Engineer: The starting design is an 88-residue minibinder against a bacterial carbonic anhydrase. How does it sit?

Target: MNEIEQLLENNRKWSERTTKVTPDFFASLAKQQSPKFLWIGCSDSRVPANQIVDLPPGEVFVHRNVANLVVHTDFNCLSVLQFAVDVLKVEHVIVCGHYGCGGINAALQSEPLNLGLVDNWLGHIRDIASKHEKELSKLSGAAKSARLCEINVLEQTENVKRNAIVRNAITRGQKLKIHSWVYSLKNGLVTDLSVD

Starting binder: MPRLLTPADFSPSELERVRAYIRAIAAAQGVPPERLSPEQERIVLENVIAQYFDREEAEGLSHEELIAVFRRDLRSPEFARHFRGLAR

Analyst: All structures and binding changes here are computed, not measured in a lab. The binder's A26, Q29, V31, L36 and V44 surround target F75. Along the binder's second helix, I43 meets target I165, N47 hydrogen-bonds to the backbone of target H72 and A164, and Q51 lies against target H72 and R162. Binder D54, R55 and R84 form salt bridges with target K131, E158 and D127, respectively. Each step is compared with the reference, the best design so far.

Engineer: Would Q to F at position 51, beside target H72 and R162, leave binding unaffected?

Analyst: No, predicted binding rises, making this the reference. F51 keeps those neighbours and adds target N159 and N163, although binder D54 loses target K131. The flat ring probably fills this site more fully.

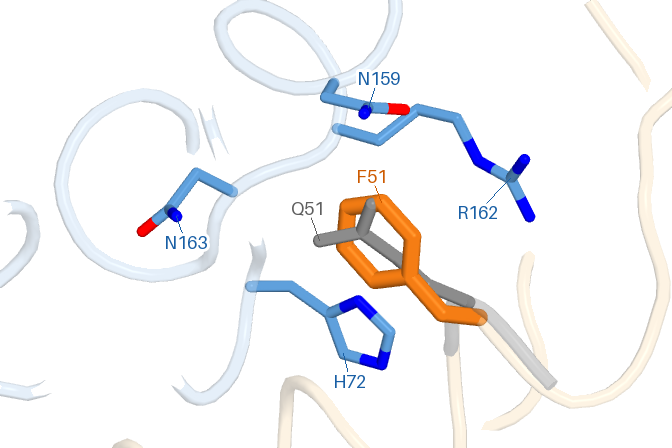
Q to F at position 51 with target H72, N159, R162 and N163; old side chains are gray, new ones orange and target residues blue. Only one of the repeated predictions is pictured each time, with dashes for its possible hydrogen bonds; a bond that most other predictions lack is treated as absent in the text.

Engineer: Next come V to I at position 31, Q to M at position 40 and I to V at position 43. V31 touches target F75, I43 touches target I165, and Q40 has no lasting partner. Does the variant hold on as well?

Analyst: No, it is predicted to hold less well. I31 and V43 keep their partners, and M40 reaches target F75 and L78, so the contacts reveal no culprit.

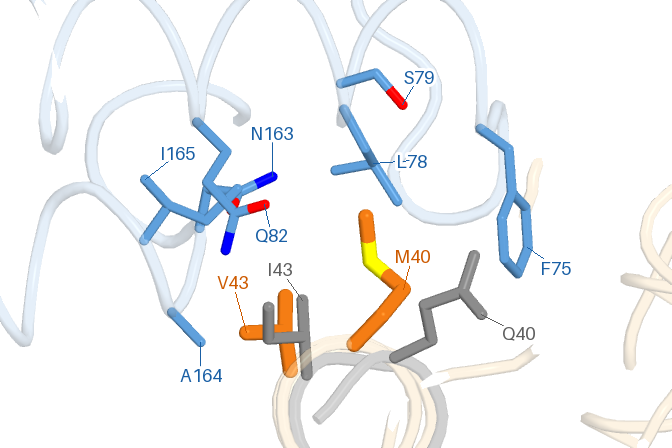
Q to M at position 40 and I to V at position 43, with target F75, L78 and I165.

Engineer: Take I to E at position 25, E to Y at position 46 and F to L at position 51. The old residues touch target T73, A164 and N168, and the H72 site, respectively. Which ranks higher, variant or reference?

Analyst: The reference, by a wide predicted margin. The variant has no reliable placement on the target. Losing the ring at 51 may contribute, but these changes cannot be separated.

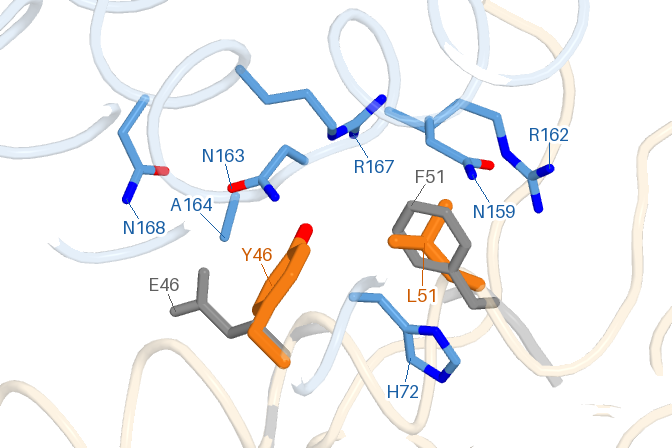
E to Y at position 46 and F to L at position 51, with target H72, R162, A164 and N168.

Engineer: Does I to V at position 43 alone, against target I165, make the binder stickier?

Analyst: No, less sticky in the model. V43 still meets target I165, but with one carbon fewer it probably fits less snugly.

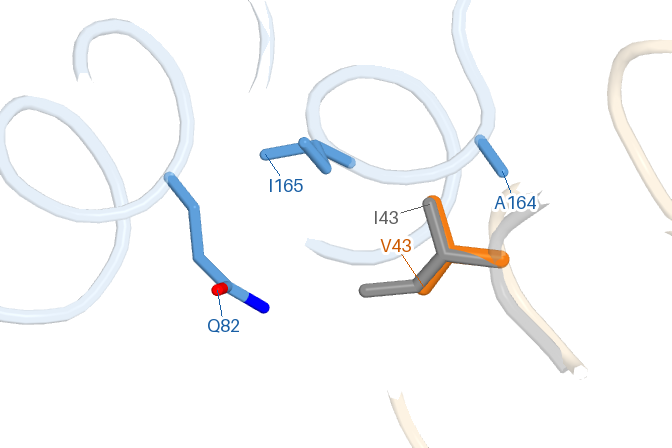
I to V at position 43, with target Q82, A164 and I165.

Engineer: Could you check whether Q to M at position 40, R to Y at position 55 and H to K at position 82 give a stronger partner? Only R55 has a steady contact, its salt bridge with target E158.

Analyst: Yes, a stronger one is predicted, and all three carry forward. M40 meets target F75, Y55 grazes target R162, and K82 has no regular partner. Binder E56 and R88 gain target K131 and H124, while L36 leaves target F75. The bridge to E158 seems dispensable, but no single change can take the credit.

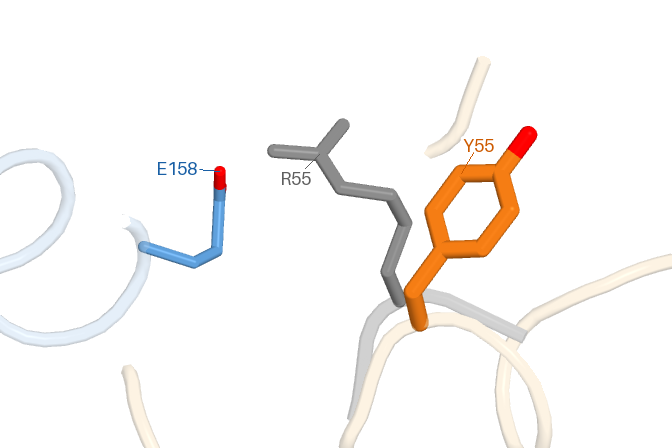
R to Y at position 55, with target E158.

Engineer: On this new reference, would I to V at position 43, still beside target I165, leave binding unchanged?

Analyst: No, predicted binding drops again. V43 retains its neighbour, while binder L4 loses target R162. The same result in both backgrounds suggests the extra bulk matters.

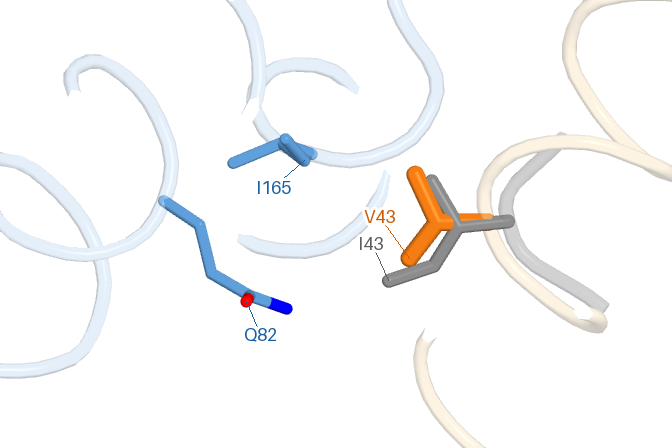
I to V at position 43, with target Q82 and I165.

Engineer: I22 makes no steady contact with the target. With I to V at position 22, does the binder hold on as well?

Analyst: Yes, even better by prediction, and this becomes the reference. V22 has no partner either, while M40 loses target F75 and E46 its hydrogen bond to target N168. The contacts do not explain the gain; the first helix may settle differently.

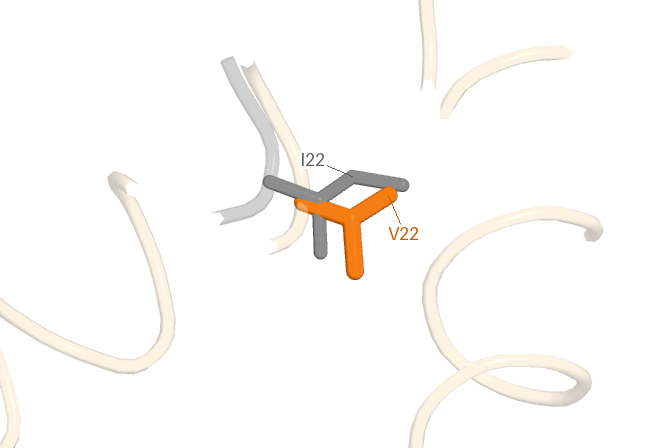
I to V at position 22, with no target residue close enough to draw.

Engineer: Consider L to T at position 4, D to P at position 54 and L to I at position 86. L4 rests on target R167, D54 again bridges to target K131, and L86 skims target V71, H72 and H124. Which design binds more strongly?

Analyst: The reference is predicted to be far stronger. I86 meets target H72, but T4 only brushes target R167 and P54 loses the bridge, though binder E56 forms one instead. Lost packing or a loop strained by proline could be responsible.

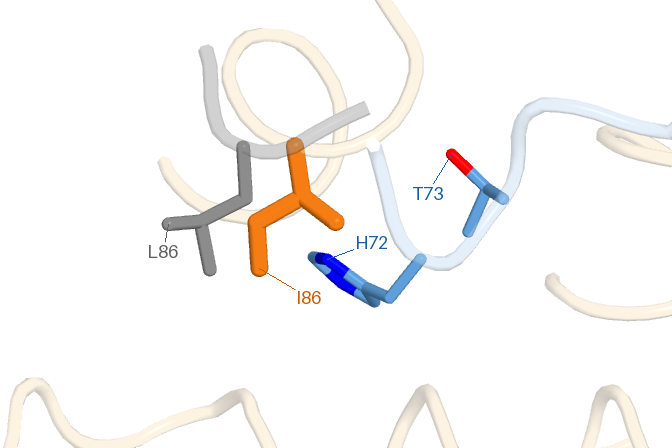
L to I at position 86, with target H72 and T73.

Engineer: What about A to Q at position 50, F to L at position 51 and L to R at position 86? A50's backbone bonds to target R162, F51 fills the adjoining site, and L86 makes glancing contacts. Is that stickier?

Analyst: No, far less sticky as modelled. Q50 touches target R162 without the backbone bond, and L51 retains only target H72. R86 gains a salt bridge to target D127, which apparently cannot offset the losses around R162.

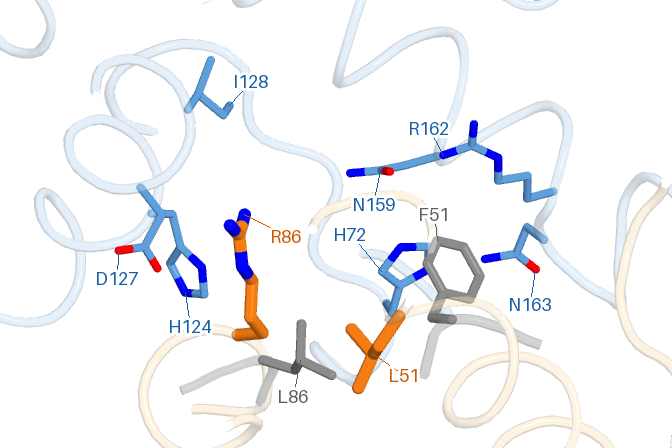
F to L at position 51 and L to R at position 86, with target H72, D127 and R162.

Engineer: Does A to R at position 50 alone, where the backbone bonds to target R162, give a stronger partner?

Analyst: No, a much weaker one is expected. The backbone bond survives, but R50 brings positive charge near target R167, which binder L4 no longer touches. Repulsion and crowding are both plausible.

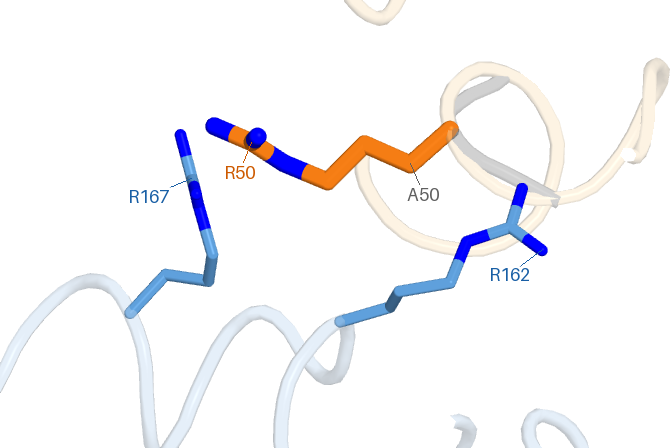
A to R at position 50, with target R162 and R167.

Engineer: Now F to Q at position 51, Y to R at position 55 and G to L at position 85. F51 and Y55 both touch target R162, and G85 lies lightly against target H124 and D127. Is binding unaffected?

Analyst: No, predicted binding falls steeply. Q51 gives up target N159 and N163, R55 regains target E158, and L85 hardly reaches target H124. Removing the ring likely contributes, given the first step.

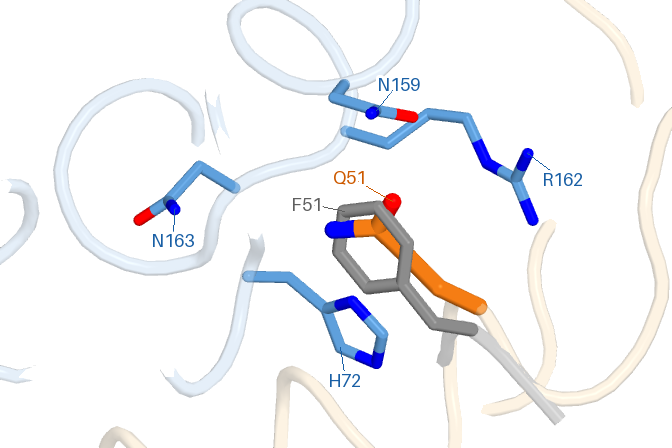
F to Q at position 51, with target H72, N159, R162 and N163.

Engineer: V31 sits against target F75. Does V to E at position 31 hold on as well as before?

Analyst: No, its predicted hold is far weaker. E31 still touches target F75, but binder I25 loses that contact. Placing a carboxylate against a nonpolar ring probably costs it favorable contact with water.

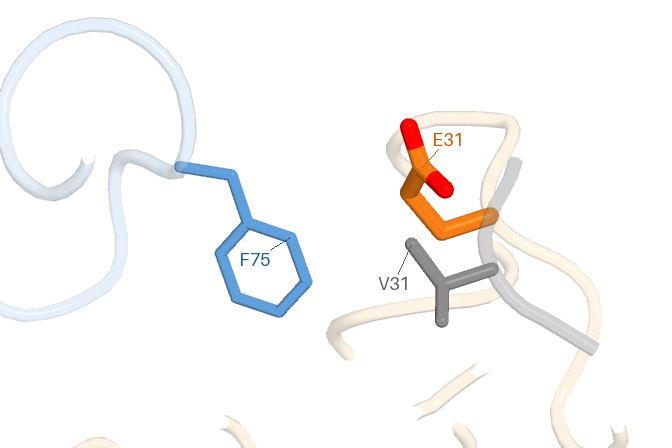
V to E at position 31, with target F75.

Engineer: How do E to N at position 39, Y to P at position 55 and A to V at position 87 rank together? E39 has no steady partner, Y55 touches target R162, and A87 touches target T73.

Analyst: Variant and reference look equivalent in the prediction, so the reference stays. P55 and V87 keep those partners, and N39 grazes target Q82. Position 55 apparently need not be aromatic.

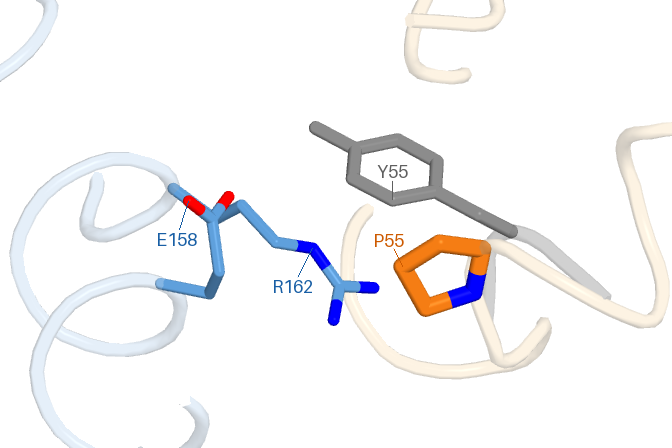
Y to P at position 55, with target E158 and R162.

Engineer: I25 lies against target T73 and F75. Does I to Y at position 25 make the binder stickier?

Analyst: No, it is predicted to be less sticky. Y25 keeps both neighbours and hydrogen-bonds to the backbone of target T73, but binder Q29 loses its bonds to target T73 and F75. The bulkier ring may displace it.

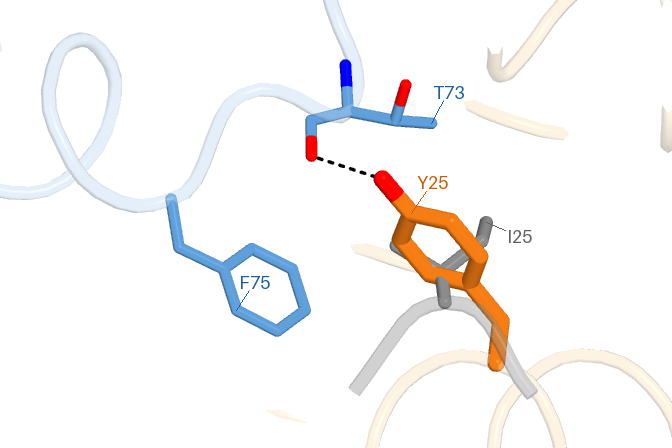
I to Y at position 25, with target T73 and F75.

Engineer: R88 touches target N120, G123 and H124 and bridges to target D127. Could you check whether R to N at position 88 gives a stronger partner?

Analyst: The prediction is a weaker one. N88 only brushes target N120, probably lacking the reach and charge to replace arginine.

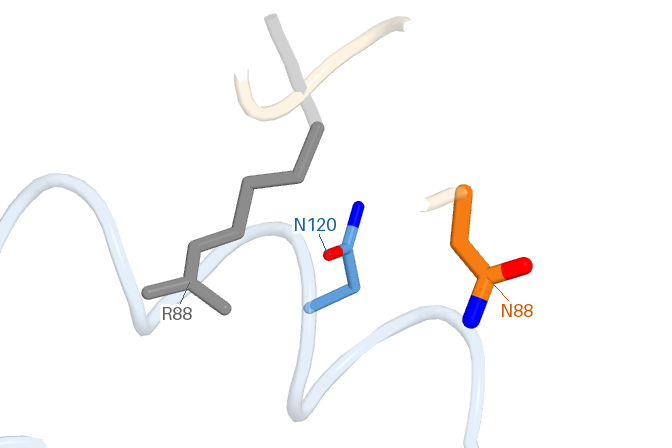
R to N at position 88, with the old binder laid onto the new pose and target N120 drawn.

Engineer: N47 bonds to the backbone of target H72 and A164. Would N to Y at position 47 leave binding unaffected?

Analyst: No, predicted binding drops sharply, and the model finds no convincing pose. Tyrosine is probably too large here and cannot reproduce the compact amide's hydrogen bonds.

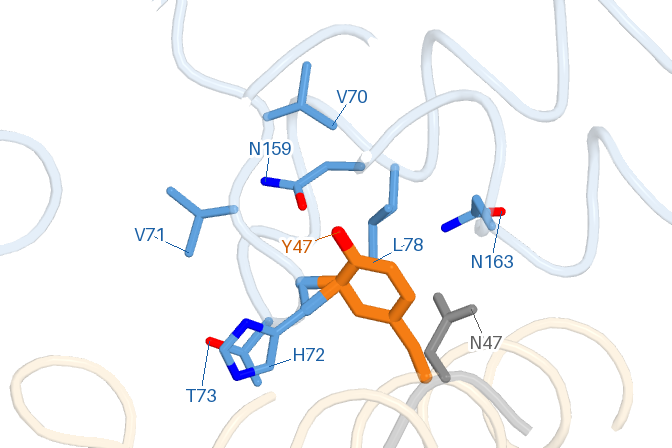
N to Y at position 47, with target V71, H72, T73 and N163.

Engineer: Q29 bonds to the backbone of target T73 and F75. Does Q to N at position 29 hold on as well?

Analyst: Yes, about as well in the model, so the reference stays. N29 preserves those bonds and the contact with target F75, suggesting either amide can reach.

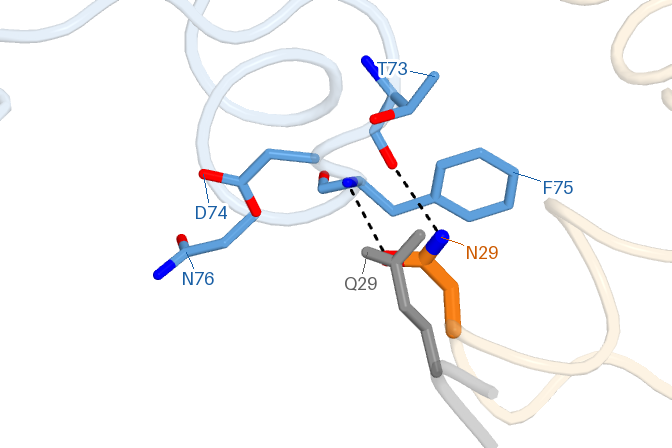
Q to N at position 29, with target T73, D74, F75 and N76.

Engineer: Which design is best overall?

Analyst: The one carrying V22, M40, F51, Y55 and K82. Its modelled interface is confident, and it is predicted to bind far better than the start.

Final binder: MPRLLTPADFSPSELERVRAYVRAIAAAQGVPPERLSPEMERIVLENVIAFYFDYEEAEGLSHEELIAVFRRDLRSPEFARKFRGLAR

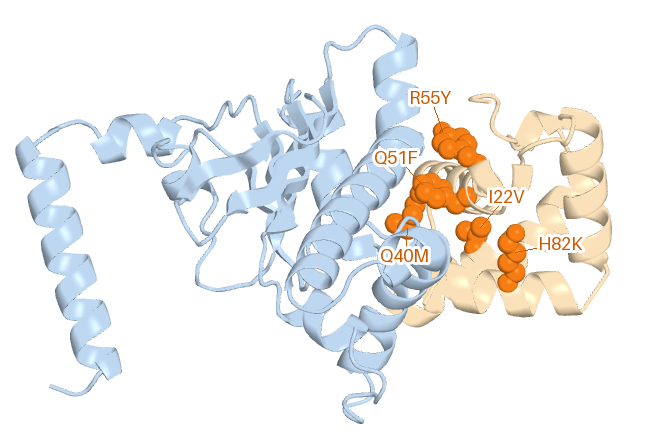
The final complex, with the target pale blue, the binder pale orange and side chains that differ from the start as orange spheres.

Engineer: So what does this target want from a binder?

Analyst: The predictions favor phenylalanine at binder position 51, among target H72, N159, R162 and N163, with a small alanine at 50 and asparagine at 47 bonding to the target backbone. Around target F75, they favor compact nonpolar residues at 25 and 31 and an amide at 29. Isoleucine at 43 suits target I165, and arginine at 88 suits target D127. Away from the interface, valine is preferred to isoleucine at 22, while position 55 appears more tolerant.

They disfavor acidic side chains against target F75, positive charge at binder position 50 near target R167, tyrosine at 25 or 47, and shortening the side chain at 43 or 88.